The starting design is a 70-residue minibinder aimed at 8-oxo-dGTP diphosphatase from Rhizophagus irregularis.

Target: MAYIRGQGFITIEYDCWASMRKHLLLVSTVVINDNLQLLISRRNDDVEALAGHWQFPGGKVEDNEECSAAALRELKEETGIEIFDKLFHWKHFHFNSSTYEGIDIFLVYTTQGSRHMEKEKNSEWIFVPLHELQSYSPLCPSIYTAIDAGLNDCIVTNSCYNVLNSGELVSLGE

Starting design: GRITISIDDLIKLLNREKRYEPSEAPFVDEIIETLENGEDPTDDMLRKIVKVVHFHPDHGLANDVTVTVQ

Computed backbone of the complex, before any changes:
């Protein structure tokens, strides 16, 4: 491992570590209704990670599970929302970490309501207007990353004239 | 891989790390003191810095820190 320090900066050169643990992949689903509202919930104060942060539905990808299957499974388990078609894969964000490989973010437009399936883990799921999303603080870091990568524009561009007619999701720039 | 970060921004991330991994706070404080004194970090300190820069809650947020990652 090498480093250079100068001008108030540090630059570090490093190799990947052979002893790094298996990287876990995360998924998250942005659920949008026909009023441009997004489904979020607050993580309970007693959870081990990101306690009190507002989140989209999601979780870890299991062994031998595809990312889209994990997103559908987590959505149903946490909110009771069932999508019978594939979710639309928007972006992957890579983490250079010892624990997580990254997160895949999916979108779905639906008129379904949510159910509070896991009361021990999070608050009731609520639909909030897109323009009020950042007033829910703190958001999970992946949500800030998604906003910086153009999530708001993506949602608005693909809104209700082309997308919400049956709860089906339109492909987002494949 | 390679990271580049200002010392001021790195100290912000290190202070946040103490909240997320409180058991490592004494070691993180040693890293901060080493950086503030202009001393050479150990290899273990450099490993911790790389981990903190790659996995922090503000990764991808525009306004608190600037990191170049390659």
């Amino acid at each position: 491992m090498a480093y250079i320090r100068g001008q108030g900066f540090i630059t570090i050169e490093y190799d990947c570590w052979a002893s790094m643990r298996k990287h876990l992949l995360l998924v998250s689903t942005v659920v949008i209704n026909d009023n441009l509202q997004l489904l979020i919930s607050r993580r309970n104060d007693d959870v081990e990670a990101l306690a009190g942060h507002w989140q989209f539905p999601g979780g870890k990808v299991e062994d031998n599970e595809e990312c889209s299957a994990a997103a559908l499974r987590e959505l149903k388990e946490e909110t009771g929302i069932e999508i019978f078609d594939k979710l639309f894969h928007w972006k992957h964000f890579h983490f250079n970490s010892s624990t997580y490989e990254g997160i895949d973010i999916f979108l779905v437009y639906t008129t379904q309501g949510s159910r509070h399936m896991e009361k021990e883990k999070n608050s009731e799921w609520i639909f909030v207007p897109l323009h009020e999303l950042q007033s829910y603080s703190p958001l999970c870091p992946s949500i800030y990353t998604a906003i910086d990568a153009g999530l708001n524009d993506c949602i608005v561009t693909n809104s209700c004239y082309n997308v919400l007619n049956s709860g089906e999701l339109v492909s987002l720039g494949e | 891989g390679r990271i580049t970060i200002s010392i001021d921004d790195l100290i912000k991330l290190l202070n946040r790390e103490k909240r997320y991994e409180p058991s490592e706070a004494p070691f993180v404080d040693e890293i901060i003191e080493t950086l503030e004194n202009g001393e050479d970090p150990t290899d273990d300190m450099l490993r911790k810095i790389v981990k903190v820069v790659h996995f922090h809650p503000d990764h991808g947020l525009a306004n608190d820190v600037t990191v170049t990652v390659q």

The binder's first strand pairs with the target's I10 to Y14 through backbone hydrogen bonds. Its third helix lays L46, I49 and V50 against the target's I12, then continues toward the target's Y100 and P141. All structures and outcomes here are computed rather than measured, with each substitution's effect inferred from how a prediction model rates the interface.

## Design 1: position 62

Problem: With A to R at position 62, is predicted binding stronger or weaker?

Solution: Neither; it is about equal, and the starting design remains the current lead. Neither side chain holds a contact from this loop position. The binder shifts, bringing R47 and V50 against the target's M20 and F55 against the target's H94, to no net benefit.

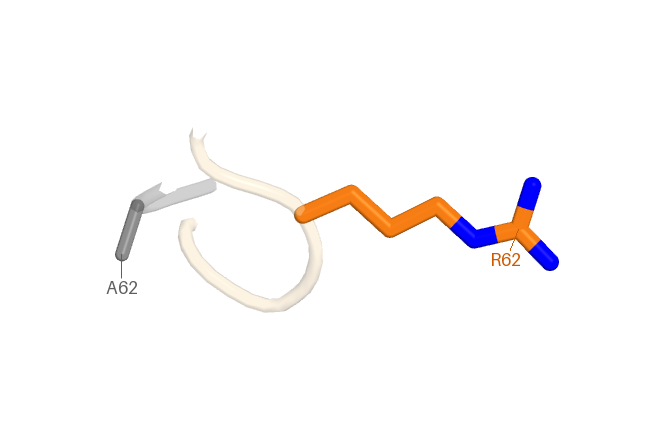
A to R at position 62, with the old binder overlaid on the new pose; close-ups show old side chains in gray, new in orange and target residues in blue, though none is near enough here. Throughout, dashed lines are the polar contacts of just the one model drawn; the discussion ignores those that don't recur across predictions.

## Design 2: positions 6 and 7

Problem: Where do S to A at position 6 and I to V at position 7 place the modelled binding relative to the current lead?

Solution: About level, so neither is kept. A6, on the first strand, touches the target's F9 as serine did. V7, in the first helix, keeps the backbone hydrogen bond to the target's G8 but loses packing against its G8 and I10. The pose moves, and D40 loses its hydrogen bond to the target's Y3. These contacts seem to have some slack.

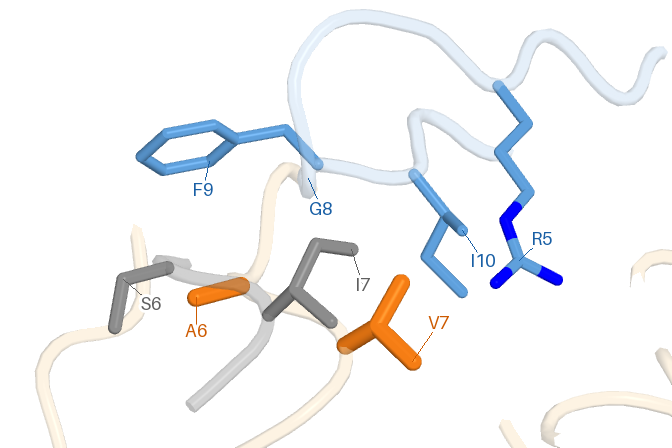
S to A at position 6 and I to V at position 7, beside the target's R5, G8, F9 and I10.

## Design 3: positions 57 and 59

Problem: Which is expected to bind more tightly, the current lead or a design with P to L at position 57 and H to N at position 59?

Solution: The new design, by a wide margin, and both substitutions carry forward. Both sit in the third helix. P57 rested on the target's P141, while L57 only brushes the target's F95 to S97. H59 grazed the target's T145, while N59 takes up contact with that same P141.

As the binder resettles, F55 meets the target's L50 and P141, and D58 hydrogen-bonds to the target's S97. Removing proline may let the helix seat better, but the two substitutions share the credit.

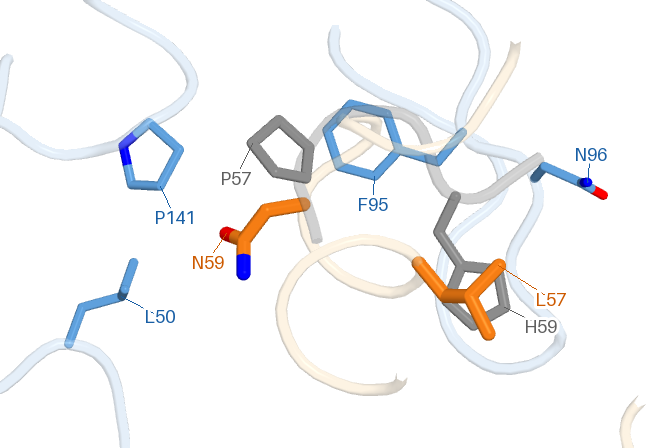
P to L at position 57 and H to N at position 59, with the old binder overlaid on the new pose, near the target's L50, F95, N96 and P141.

## Design 4: position 19

Problem: Does R to N at position 19 enhance predicted binding?

Solution: No, it sharply reduces it, and the current lead stands. From the first helix, R19 lies against the target's Y144 and forms a salt bridge with its D148. Short, neutral asparagine hardly reaches the ring and cannot replace the charge pair, which likely explains the drop. The binder's E21 also loses its hydrogen bond to the target's H53.

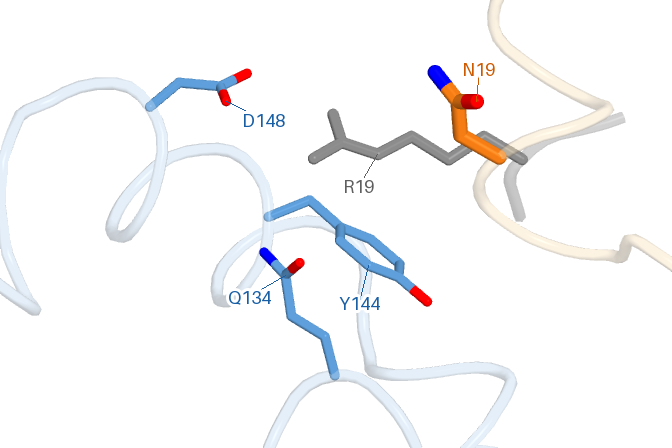
R to N at position 19, near the target's Q134, Y144 and D148.

## Design 5: positions 40 and 60

Problem: With D to I at position 40 and G to M at position 60, is modelled binding stronger or weaker?

Solution: Much weaker, so both are dropped. D40 touched and hydrogen-bonded to the target's Y3, which nonpolar I40 only skims. G60 lay lightly by the target's H94 and F95, and M60 finds no lasting partner. Despite some new contacts elsewhere, R19 loses its salt bridge and Y20 leaves the target's P141. Either loop substitution could be responsible.

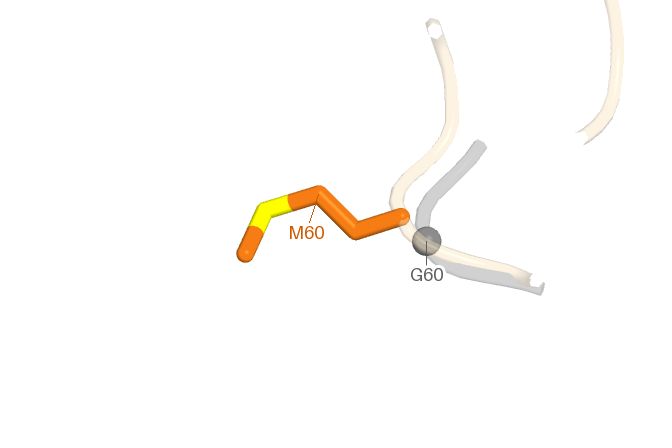
G to M at position 60, with the old binder overlaid on the new pose and no target residue near enough to draw.

## Design 6: positions 7 and 60

Problem: Where does a design with I to W at position 7 and G to F at position 60 stand in predicted binding?

Solution: Far behind the current lead, which stays. The model cannot place this binder reliably, so there are no new contacts to read. Tryptophan might crowd the space I7 fills by the target's R5 and G8 to I10, or phenylalanine might distort the glycine loop.

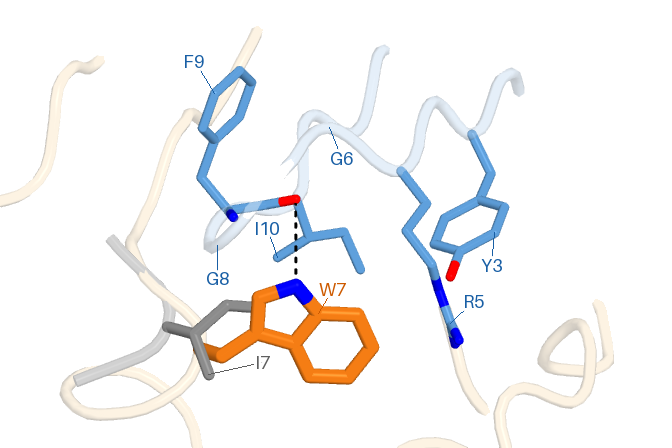
I to W at position 7, among the target's Y3, R5, G8, F9 and I10.

## Design 7: positions 1 and 60

Problem: Which should bind more tightly in the model, the current lead or a design with G to A at position 1 and G to F at position 60?

Solution: The current lead, by far. A1 keeps its backbone bond to the target's Y14 and adds packing there, while F60 settles against the target's F95. However, the binder's R19, E21 and D58 lose their links to the target's D148, H53 and Y100, respectively. Local gains may be coming at the expense of the wider fit.

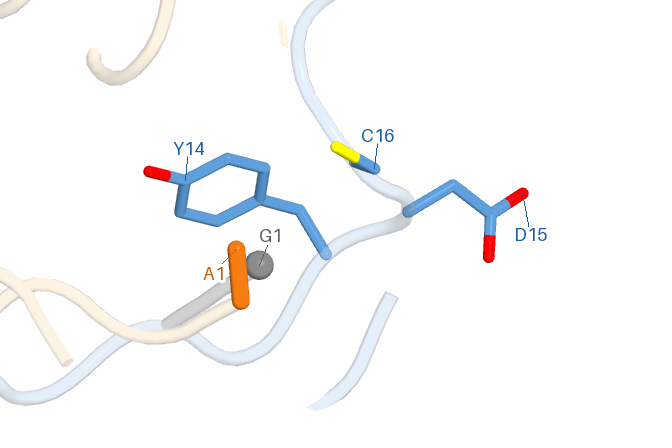
G to A at position 1, beside the target's Y14, D15 and C16.

## Design 8: position 7

Problem: Does I to M at position 7 enhance computed binding?

Solution: Yes, and this design becomes the current lead. M7 retains the backbone bond to the target's G8 and contact with its R5, but gives up isoleucine's packing on its G8, F9 and I10. The contacts do not explain the gain, though a flexible, unbranched side chain may fit more easily.

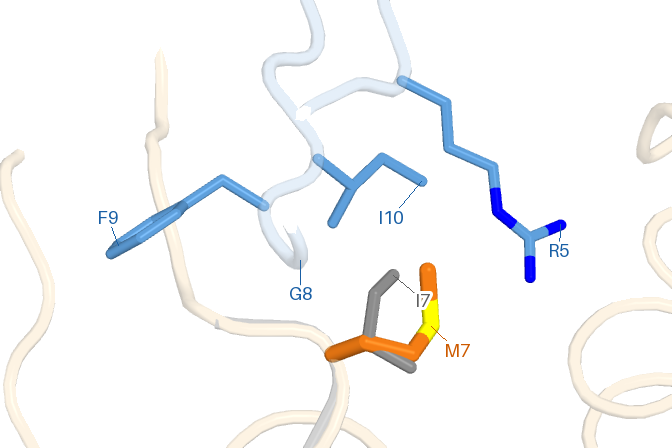
I to M at position 7, beside the target's R5, G8, F9 and I10.

## Design 9: position 63

Problem: Is predicted binding stronger or weaker with N to T at position 63?

Solution: Far weaker, so asparagine stays. N63 reaches from its loop to hydrogen-bond with the backbone of the target's H94 and N96, whereas T63 only grazes them. An amide can both donate and accept hydrogen bonds, and threonine's shorter side chain probably cannot reproduce the geometry.

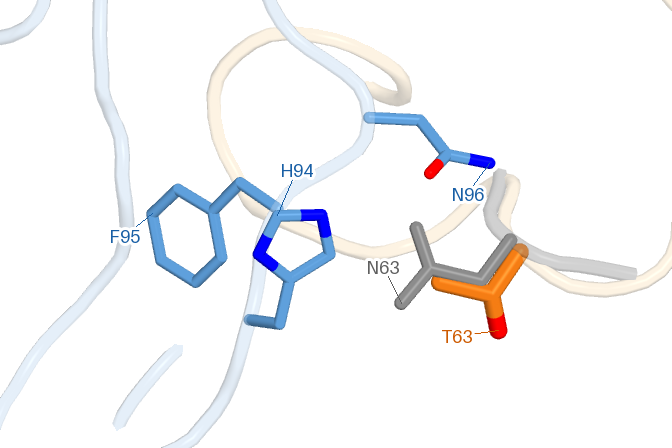
N to T at position 63, beside the target's H94, F95 and N96.

## Design 10: position 41

Problem: Where does P to L at position 41 leave expected binding relative to the current lead?

Solution: Roughly level, and it is not kept. Like proline, L41 leans on the target's Y3 from its loop, and it adds a backbone hydrogen bond there. M7 gains packing, while D40 and V50 lose theirs against the target's Y3 and I12, respectively. The changes appear to cancel.

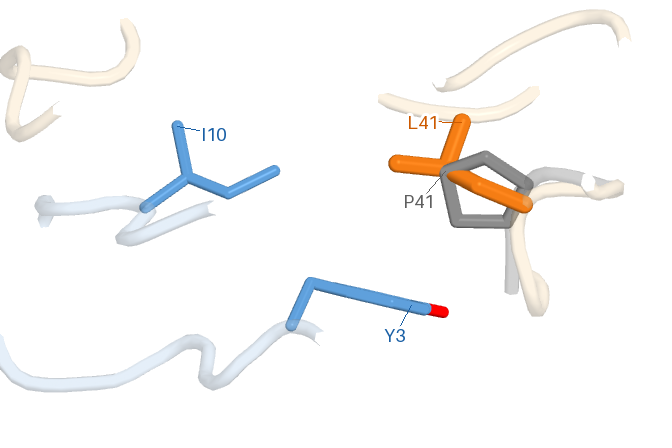
P to L at position 41, near the target's Y3 and I10.

## Design 11: positions 39 and 55

Problem: Which is predicted to bind more tightly, the current lead or a design with E to K at position 39 and F to L at position 55?

Solution: The current lead, by a large margin. Loop residue E39 only skimmed the target's Y3 and R5, and K39 puts a like charge near that arginine. In the third helix, L55 loses the aromatic ring's hold on the target's L50 and P141. That lost packing is a plausible cause, but the charge reversal could contribute.

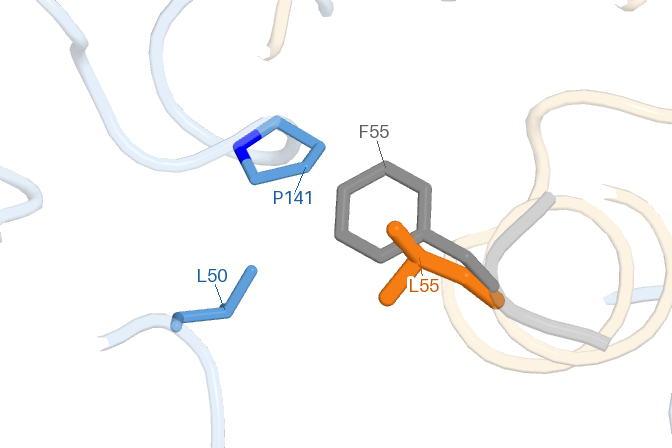
F to L at position 55, near the target's L50 and P141.

## Design 12: positions 19 and 60

Problem: Do R to Y at position 19 and G to Y at position 60 enhance modelled binding?

Solution: No, they greatly reduce it, and both are discarded. No dependable placement emerges. Tyrosine cannot supply R19's charge pairing with the target's D148, and loop position 60 again takes on bulk, so either could be at fault.

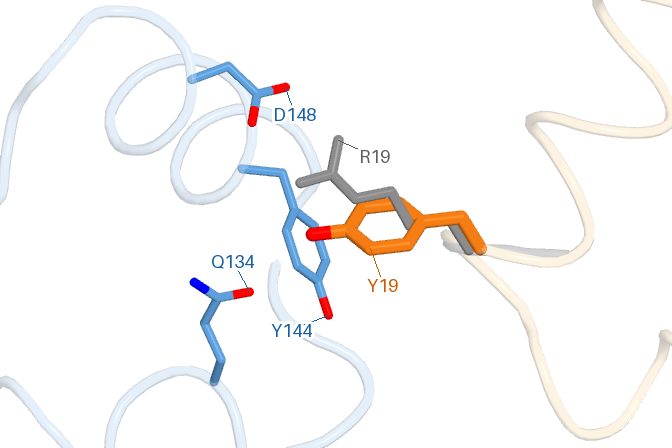
R to Y at position 19, with the variant overlaid on the earlier pose, near the target's Q134, Y144 and D148.

## Design 13: position 5

Problem: With I to F at position 5, is expected binding stronger or weaker?

Solution: Weaker, so isoleucine stays. F5 preserves the strand's backbone bond to the target's I10 and adds side-chain contact with it, as does M7. V50 loses the target's I12, but design 10 tolerated that loss, so the contacts give no clear explanation. Beta-branched isoleucine may simply suit this strand better.

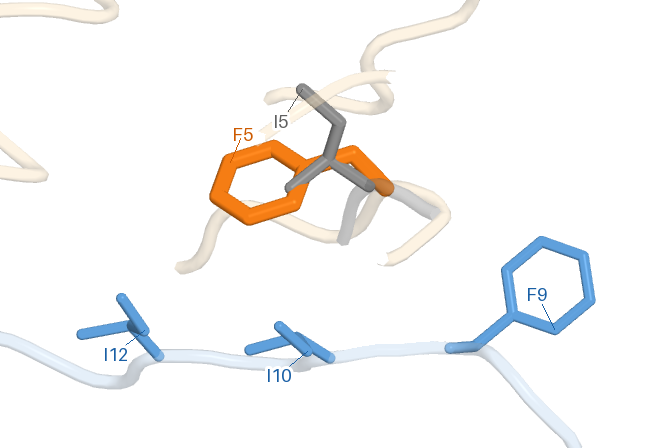
I to F at position 5, beside the target's F9, I10 and I12.

## Design 14: positions 2 and 51

Problem: Where do R to L at position 2 and K to F at position 51 put predicted binding?

Solution: Far behind the current lead, so neither is kept. On the strand, L2 still touches the target's T11 and E13 but cannot form arginine's salt bridge to the glutamate. In the third helix, K51 lay against the target's W17, which F51 hardly reaches. Either loss could matter.

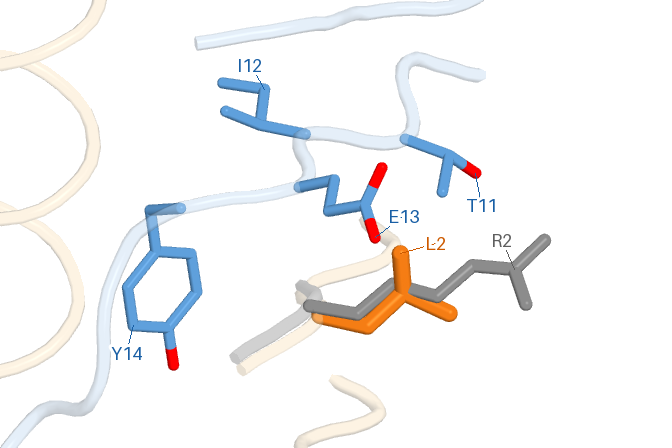
R to L at position 2, across from the target's T11 to Y14.

## Design 15: position 22

Problem: Which is expected to bind more tightly, the current lead or a design with P to L at position 22?

Solution: The current lead, by far. P22, in the second helix, only brushes the target's S137 and P138, yet with leucine the model finds no trustworthy binding mode. Such light contact does not explain the result. Proline's rigidity may help position the binder's neighboring R19 to E21.

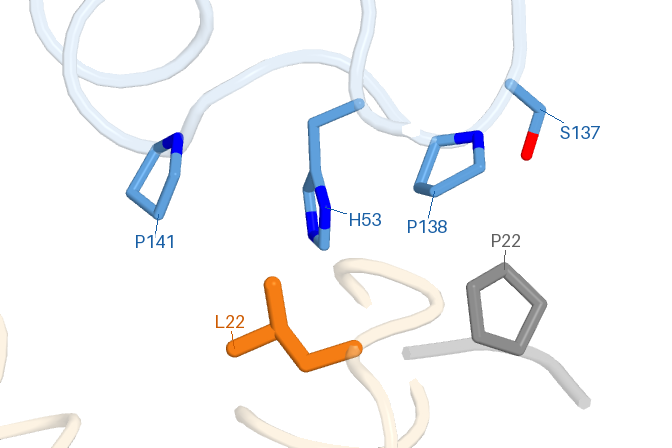
P to L at position 22, with the variant overlaid on the earlier pose, near the target's H53, S137, P138 and P141.

## What this target wants

The best overall is design 8, combining I to M at position 7, P to L at position 57 and H to N at position 59. Its modelled interface is confident, and its predicted binding is far better than the starting design's.

Final design: GRITISMDDLIKLLNREKRYEPSEAPFVDEIIETLENGEDPTDDMLRKIVKVVHFHLDNGLANDVTVTVQ

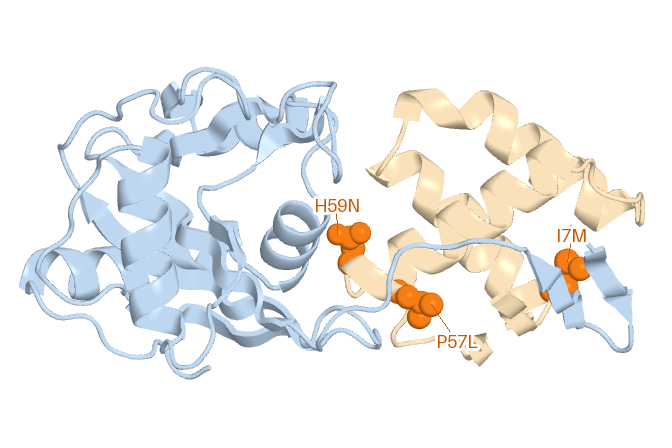
The final complex, with the target pale blue, the binder pale orange and side chains that differ from the start as orange spheres.

The predictions favor a binder strand paired with the target's I10 to Y14, backed by nonpolar I3, L46, I49 and V50 around the target's I12. They prefer isoleucine to phenylalanine at binder position 5, and methionine to isoleucine at 7. Near the target's P141, they favor L57 and N59 together, with aromatic Y20 and F55 covering that proline.

Single substitutions argue for keeping the binder's long, positive R19 opposite the target's D148, the N63 amide facing the target's H94 to N96 backbone, and rigid P22. Paired substitutions suggest, less firmly, keeping R2, D40, K51 and F55.

The predictions also discourage bulk at binder position 60, where every replacement for glycine fares badly, though none is tested alone. Above all, they disfavor trading well-placed polar side chains for ones that lack the reach or charge to meet the same partners.